Designing a minibinder against a cupin barrel protein

The target was the Cupin 2 conserved barrel domain protein from Dethiosulfovibrio.

Target sequence: MKDLFVDYSGVRPRLDNGDMVQKVLARGGKLMLAETAFPKKGAVLPDHSHDHEQVTYMVKGRLLFSVEGVRREIGPGDSVYIPANAVHGARVLEDGTVAVDAFTPQREDFLE

Starting binder sequence: QEPSINMIFYIVLIYPVRKAARRGELTPEVVARMLAGYSPEQQRQLLEMIRRGLRRNGYRRALRELFGEER

The two are predicted to dock like this:
């Protein structure tokens, strides 16, 4: 059974690769919310794409975000829409940057 | 600035690699195309990371076809 309510204190990272810490939050078949924290500025999220549509919301810190070649600095409260299969990437501009991503459909690859 | 090897693997490669492996479509030719833009040192490191991920997830056929693993 899928948990409807996710207590953040009980969430363990799905990925901690030294450059980022990623946690899967609330999810269902058509939606997933994930949190990504970047401890150090200068980390580079290289350009990539996936079938999922994505919305990114900035909780803390600052990213130089790129979607299909359009680049914008985003900070707390800002959001970005990434269409399906759009090439996107980012550069971390501040230590301790945190963003939340919503995906549709859910990222099944984050559950493996 | 250059992304780290960890960012390349976890941001760029893991999704298409797992998708192809699940479908039985992760061939040497497909992997070669995925890695073509990286330096020889990066390719070696990324290939080992792919190998470890396939082993962890039990993709025995892909391991045999890509890496010559016997079991």
């Amino acid at each position: 059974m899928k948990d409807l309510f996710v207590d953040y204190s009980g969430v363990r990272p799905r990925l901690d690769n030294g450059d980022m810490v990623q946690k899967v939050l609330a999810r269902g078949g058509k939606l997933m919310l994930a949190e990504t924290a970047f401890p150090k500025k200068g980390a580079v999220l290289p350009d990539h794409s996936h079938d999922h549509e994505q919305v990114t919301y900035m909780v803390k810190g600052r990213l130089l975000f790129s979607v299909e070649g359009v680049r914008r600095e985003i900070g707390p409260g800002d959001s970005v829409y990434i269409p399906a299969n759009a090439v996107h990437g980012a550069r971390v501009l501040e230590d301790g940057t945190v963003a939340v991503d919503a995906f549709t459909p859910q990222r099944e690859d984050f559950l493996e | 600035q250059e992304p780290s090897i960890n960012m390349i693997f976890y941001i760029v490669l893991i999704y298409p690699v797992r998708k192809a492996a699940r479908r039985g479509e992760l061939t040497p030719e497909v992997v070669a195309r995925m890695l073509a833009g990286y330096s020889p040192e990066q390719q070696r490191q990324l290939l080992e990371m792919i190998r470890r991920g396939l082993r962890r997830n039990g993709y025995r056929r892909a391991l045999r076809e890509l890496f010559g693993e016997e079991r």

All structures and binding effects described here came from model predictions, and none was measured in an experiment.

The first round made the binder replacement G53Y, which was predicted to stabilize the complex. Glycine, in helix 3, had made no steady contact with the target, whereas tyrosine reached the target's E112 and formed a hydrogen bond. Elsewhere, binder M7 gained contact with target P46 and binder R18 with target D109, while binder R22 lost its salt bridge to E112. The gain plausibly came from giving an unused position a polar partner. This design became the reference, the best so far and the basis for further replacements.

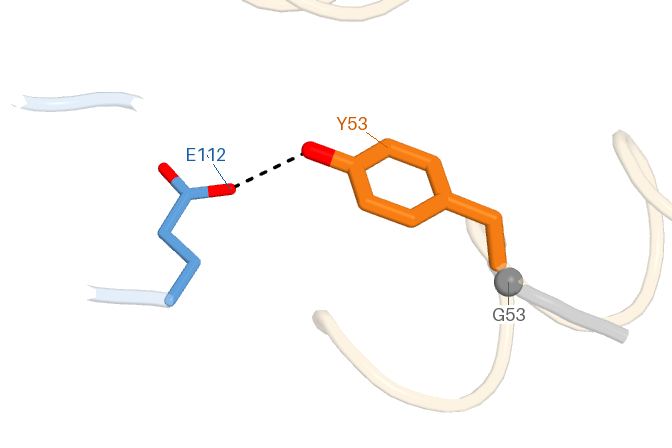
G53Y is shown beside target E112, with the old side chain in gray, the new one in orange and target residues in blue. In every panel, a dashed line is a polar contact in that particular model; the description keeps to bonds found in a majority of the models.

Round 2 combined E2T and I11E, and the result was a predicted loss. Loop position 2 only grazed the target's V44 with either side chain. In helix 1, however, I11 had rested against target M20, L45, P46 and H48, and glutamate kept only M20. Placing a charge on this largely nonpolar patch was the likelier cause, although the replacements were not tested separately. Neither was kept.

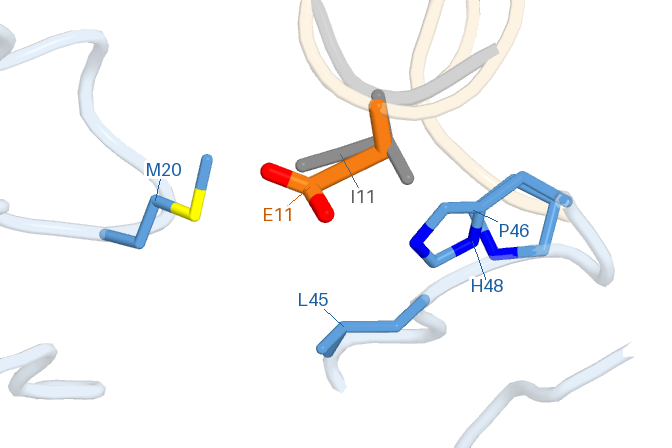
I11E is shown with target M20, L45, P46 and H48.

In round 3, a design carrying S4D and R18H was predicted to bind worse. Binder S4 had hydrogen bonded to target D19, and aspartate turned to target N17 instead, perhaps avoiding the like charge. In helix 1, histidine still touched target E108 and D109 but exchanged arginine's salt bridge with E112 for a hydrogen bond. Binder M7 also lost contact with target F38. The loss could not be assigned to either replacement, and both were dropped.

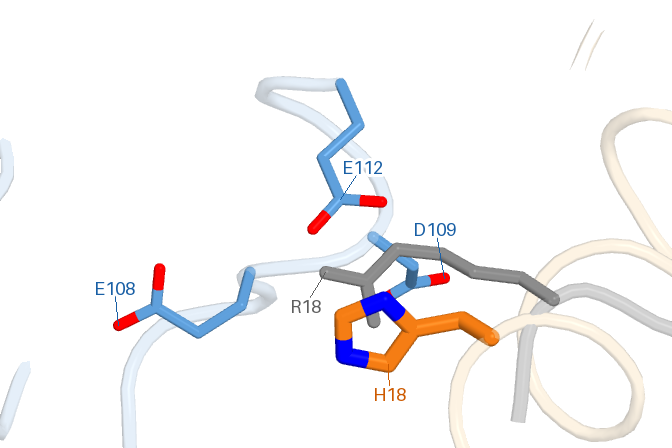
R18H is shown with target E108, D109 and E112.

Round 4 tried N6D, with no appreciable change in predicted binding. Early in helix 1, asparagine had touched the target's N17 and hydrogen bonded to its backbone. Aspartate kept the contact without the bond. Binder S4 also lost its bond to target D19, while binder Y15 gained one to the backbone of target D51, so the changes may have offset each other. The reference stayed.

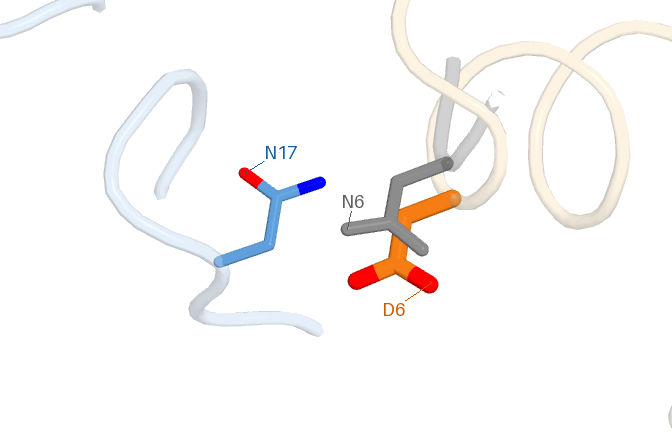
N6D is shown next to target N17.

N6Y, in round 5, was likewise predicted to bind about as well as the reference. Tyrosine also lay against target N17 without the backbone hydrogen bond, and binder Y15 again bonded to the backbone of target D51. Since such different side chains gave similar outcomes, the bond to N17 appeared dispensable. N6 was retained.

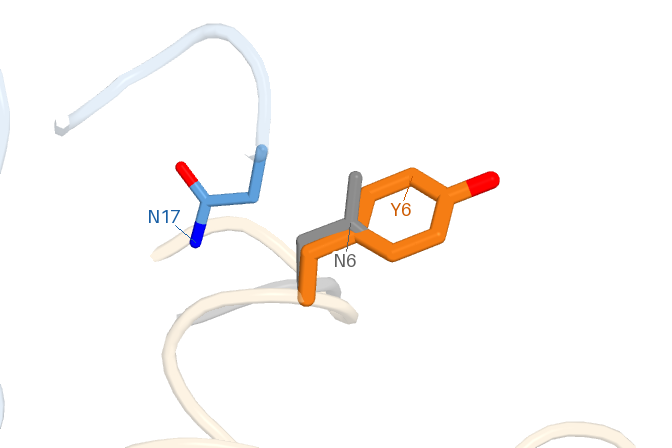
N6Y is shown next to target N17.

Round 6 introduced P3Y, which was predicted to destabilize the complex. In the binder's opening loop, proline and tyrosine both lay against target V44 and P46, so the contacts did not explain the loss. Proline restricts backbone motion and may have helped hold this loop in shape. It stayed in the reference.

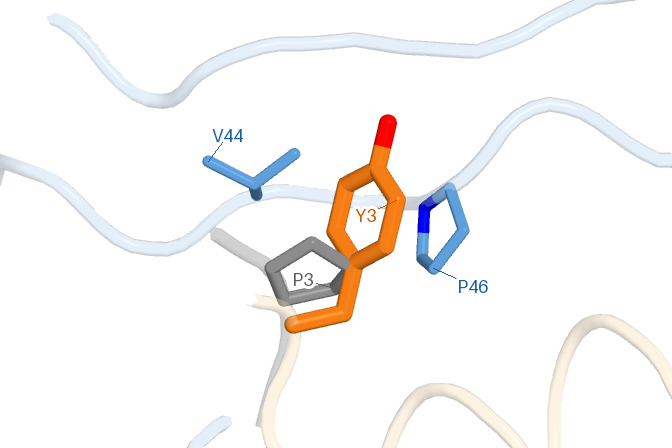
P3Y is shown against target V44 and P46.

With M7V in round 7, predicted binding was essentially unchanged. Methionine had extended from helix 1 to target D19, M20, F38, L45 and P46, while the shorter valine reached only M20 and P46. Neighboring contacts rearranged: binder S4 switched its hydrogen bond from target D19 to N17, and binder Y10 gained contact and a backbone hydrogen bond with target R14. These may have compensated for the smaller side chain. Valine was not adopted.

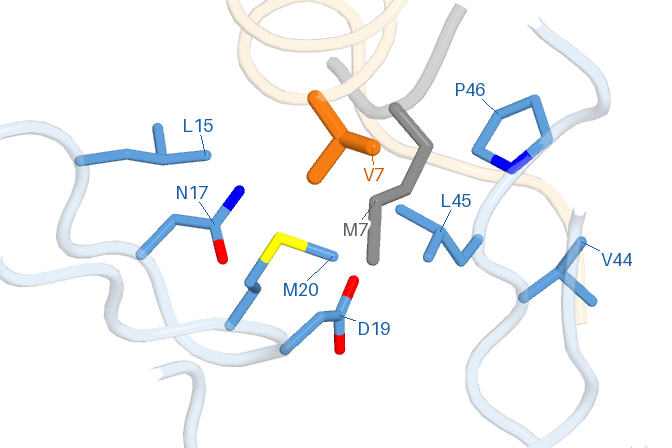
M7V is shown among target L15, N17, D19, M20, V44, L45 and P46.

Round 8 paired M7F with R18S and produced a predicted gain. Phenylalanine kept all of methionine's partners and added target A43, as might be expected of a broad, rigid ring in a mostly hydrophobic pocket. Serine gave up arginine's contact with target E108 and its salt bridge to E112, but still touched D109 and hydrogen bonded to E112. Binder N6 moved its hydrogen bond from the backbone of target N17 to D19, and binder Y10 shifted from N17 to target M20. Neither replacement was tested alone, so the credit belonged to the pair, and both entered the reference.

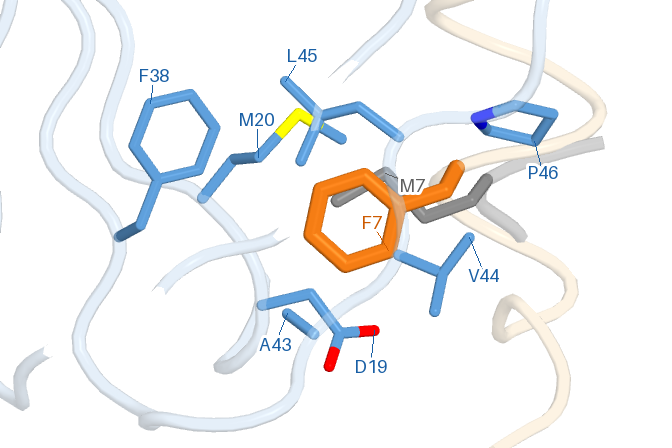
M7F is shown among target D19, M20, F38, A43, V44, L45 and P46.

Q1R, in round 9, was predicted neither to stabilize nor to destabilize the complex. Glutamine at the binder's N terminus had touched target G42, whereas arginine only brushed V44. Chain ends are often mobile, which could explain why the exchange mattered little. Q1 remained.

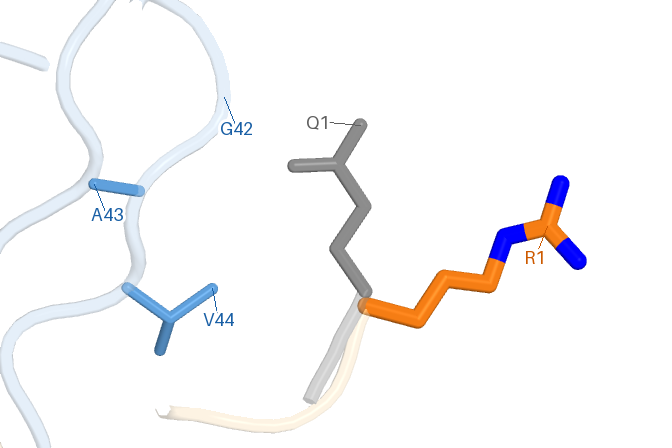
Q1R is shown near target G42, A43 and V44.

Round 10 tested S18D and gave neither a predicted gain nor a loss. Aspartate kept serine's contact with target D109 but lost the hydrogen bond to E112, and binder N57 also lost touch with E112. That an acid was tolerated beside these acidic residues suggested that position 18 did not depend strongly on charge pairing. Serine was kept.

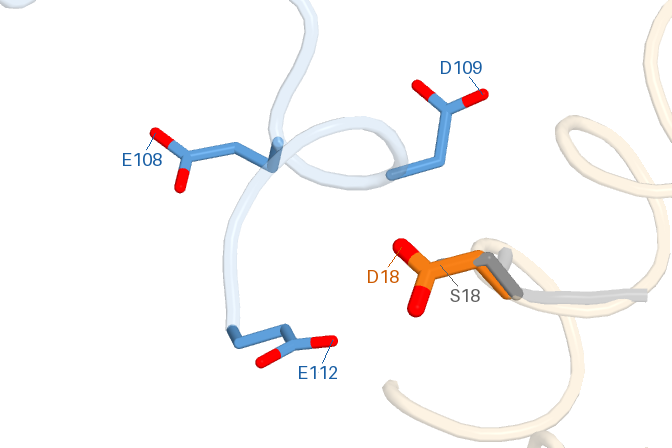
S18D is shown near target E108, D109 and E112.

In round 11, the design with I14Q was predicted to bind better. Isoleucine in helix 1 had made only glancing contact with the target's R14, R107 and D109. Glutamine hydrogen bonded to target R14 and to both the side chain and backbone of D109. An amide can donate and accept hydrogen bonds, which probably suited this site of mixed charges better than a hydrocarbon did. Binder Y59 also gained contact with target E112, while binder S18 drew away from D109. I14Q was carried forward into the reference.

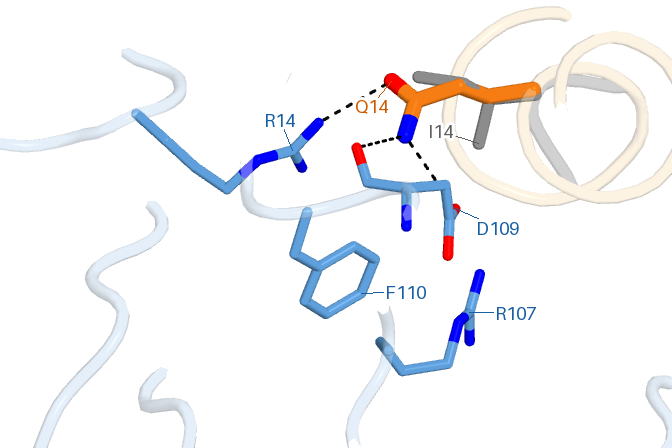
I14Q is shown with target R14, R107, D109 and F110.

Round 12 made R56Y, which left predicted binding about level. Arginine in helix 3 had hydrogen bonded to the backbone of target E112, a residue that tyrosine scarcely reached. Binder Q14 also lost its bond to the side chain of target D109. Neither bond seemed essential here, but the replacement offered no advantage and was set aside.

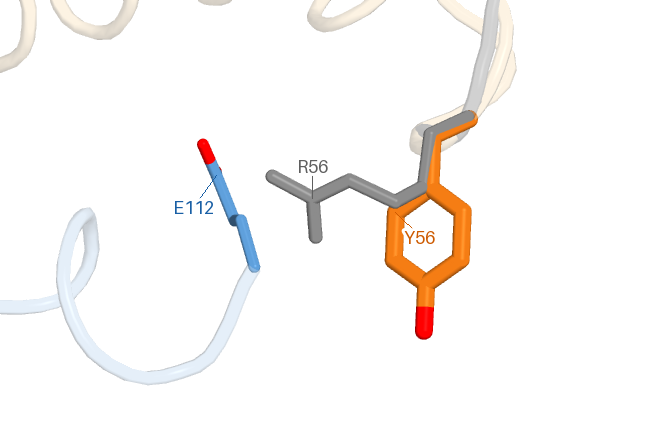
R56Y is shown beside target E112.

N6E brought a predicted loss in round 13. In this reference, asparagine touched target N17 and D19 and hydrogen bonded to D19. Glutamate kept only a marginal contact with N17. Binder S4 lost its own bond to D19, and binder F7 and Y10 lost contact with target P46 and M20, respectively, despite some new packing elsewhere. Repulsion from D19 may have contributed. Aspartate had been tolerated at this position, but in an earlier reference where N6 did not yet bond to D19. N6E was discarded.

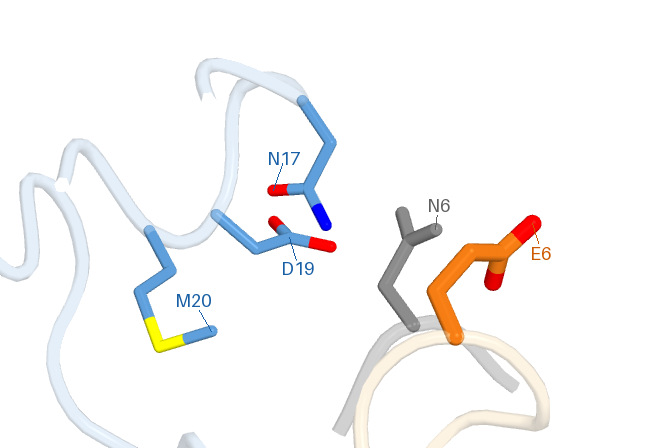
N6E is shown with target N17, D19 and M20.

In round 14, the R22K design was predicted to bind much as the reference did. Binder R22, in helix 1, had by then regained its salt bridge with target E112, and lysine preserved it, although binder Y59 lost contact with E112. Either positive side chain appeared to serve, and arginine stayed.

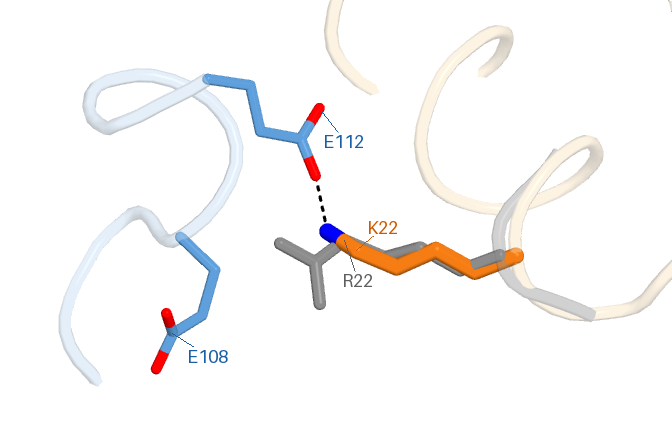
R22K is shown with target E108 and E112.

Round 15 tried K19P, and the predicted loss was large. Binder K19 had formed a salt bridge with target D51. With proline, the complex could not be modelled with confidence, so no new contacts could be read. Proline removes the charge and also lacks the backbone hydrogen needed within a helix, so it may have distorted helix 1, which carried most of the interface. The result could not separate these effects. Lysine was retained.

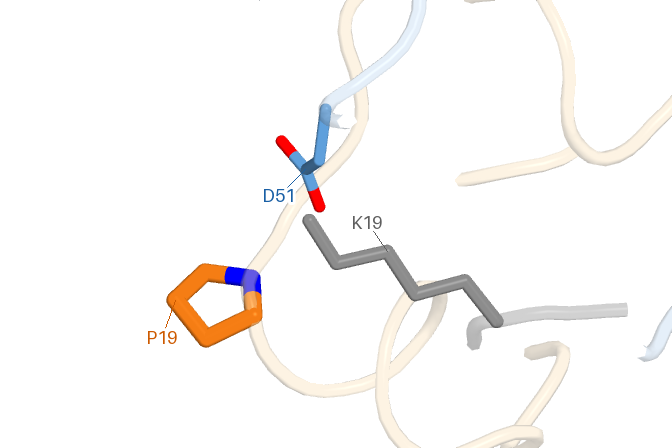
K19P is shown near target D51, with the variant laid onto the earlier design's pose.

N6G, in round 16, was predicted to destabilize the complex. Glycine lost asparagine's contact and hydrogen bond with target D19 and hardly touched N17. It also tends to loosen helices. Across this position, the tolerated replacements had stayed against N17, while glutamate and glycine had not, suggesting that contact with this target loop mattered, though the references differed. N6 again remained.

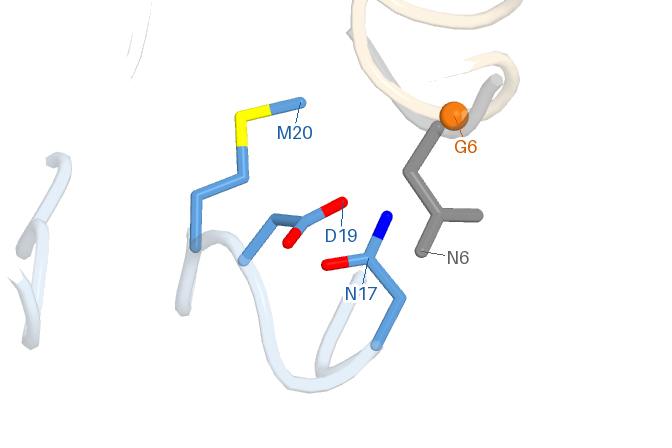
N6G is shown with target N17, D19 and M20.

Round 17 introduced Y10W, with little effect on predicted binding. Both aromatic side chains lay against target L15 and M20 from helix 1, so the larger ring found no new partner. Binder I11 lost contact with target P46, and binder Q14 touched target D109 without bonding to its side chain. The nonpolar surface seemed to accept either ring, and tyrosine was kept.

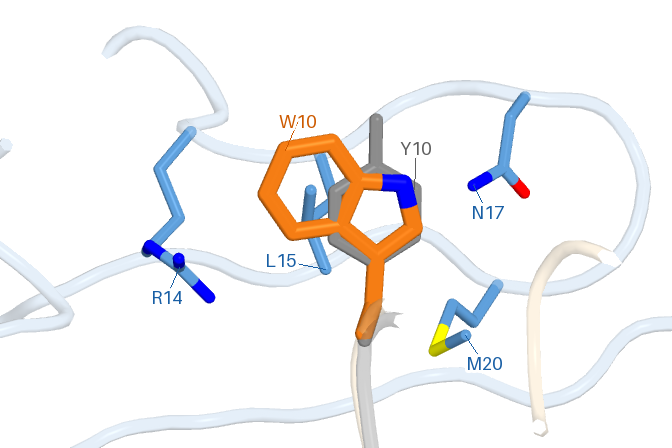
Y10W is shown with target R14, L15, N17 and M20.

In round 18, the N57Q design was predicted to bind worse. Asparagine in helix 3 had simply rested against target E112. The longer glutamine added hydrogen bonds to its side chain and backbone, and binder R56 gained a salt bridge to it. However, binder S18 and R22 lost their polar links to E112, and binder Q14 lost its bond to the side chain of target D109. Helix 3 may have engaged E112 at the expense of helix 1. N57Q was not kept.

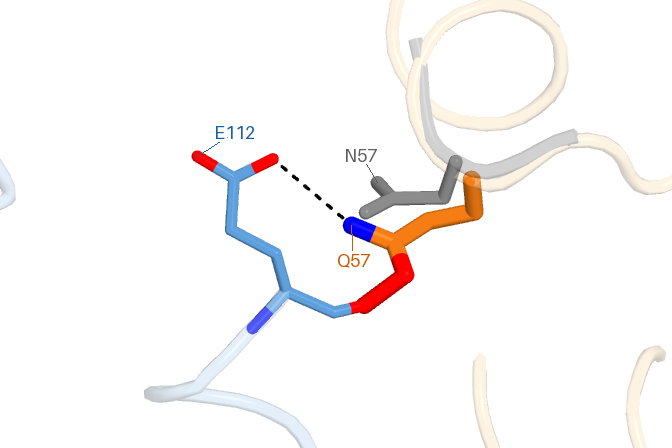
N57Q is shown beside target E112.

The best design overall was the reference from round 11, carrying M7F, I14Q, R18S and G53Y. It showed a large predicted gain over the starting binder, and its interface was modelled with confidence.

Final binder sequence: QEPSINFIFYIVLQYPVSKAARRGELTPEVVARMLAGYSPEQQRQLLEMIRRYLRRNGYRRALRELFGEER

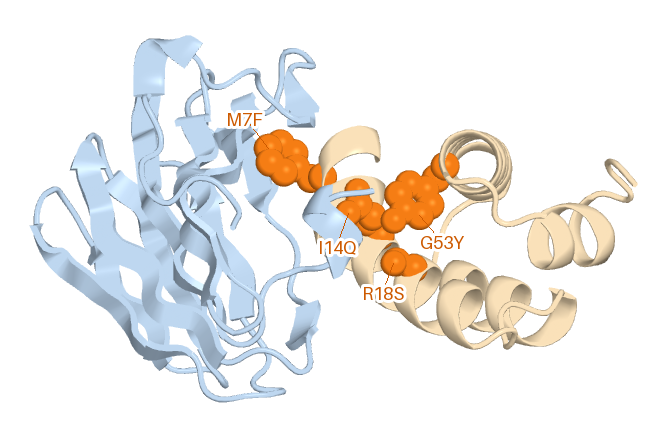
The whole final complex is shown with the target in pale blue, the binder in pale orange and the side chains that differ from the start as orange spheres.

Taken together, the predictions favored an intact helix 1 with nonpolar side chains facing the target's M20, F38, L45 and P46. Binder position 11 suited isoleucine, position 10 accepted either tyrosine or tryptophan, and position 7 held phenylalanine, whose gain came together with serine at 18. Ahead of these, the binder fared well with proline at 3 against target V44 and P46, and with asparagine at 6 beside target N17 and D19.

The charged parts of the target favored polar partners: glutamine at binder position 14 for target R14 and D109, and tyrosine at 53 for target E112, which also paired with arginine or lysine at 22. Binder Y15 and K19 engaged target D51, although Y15 was never varied and K19 was exchanged only for proline. The predictions argued against proline within helix 1, tyrosine at 3, glycine or glutamate at 6, probably a charge at 11, and extra bonds to E112 that displace existing ones.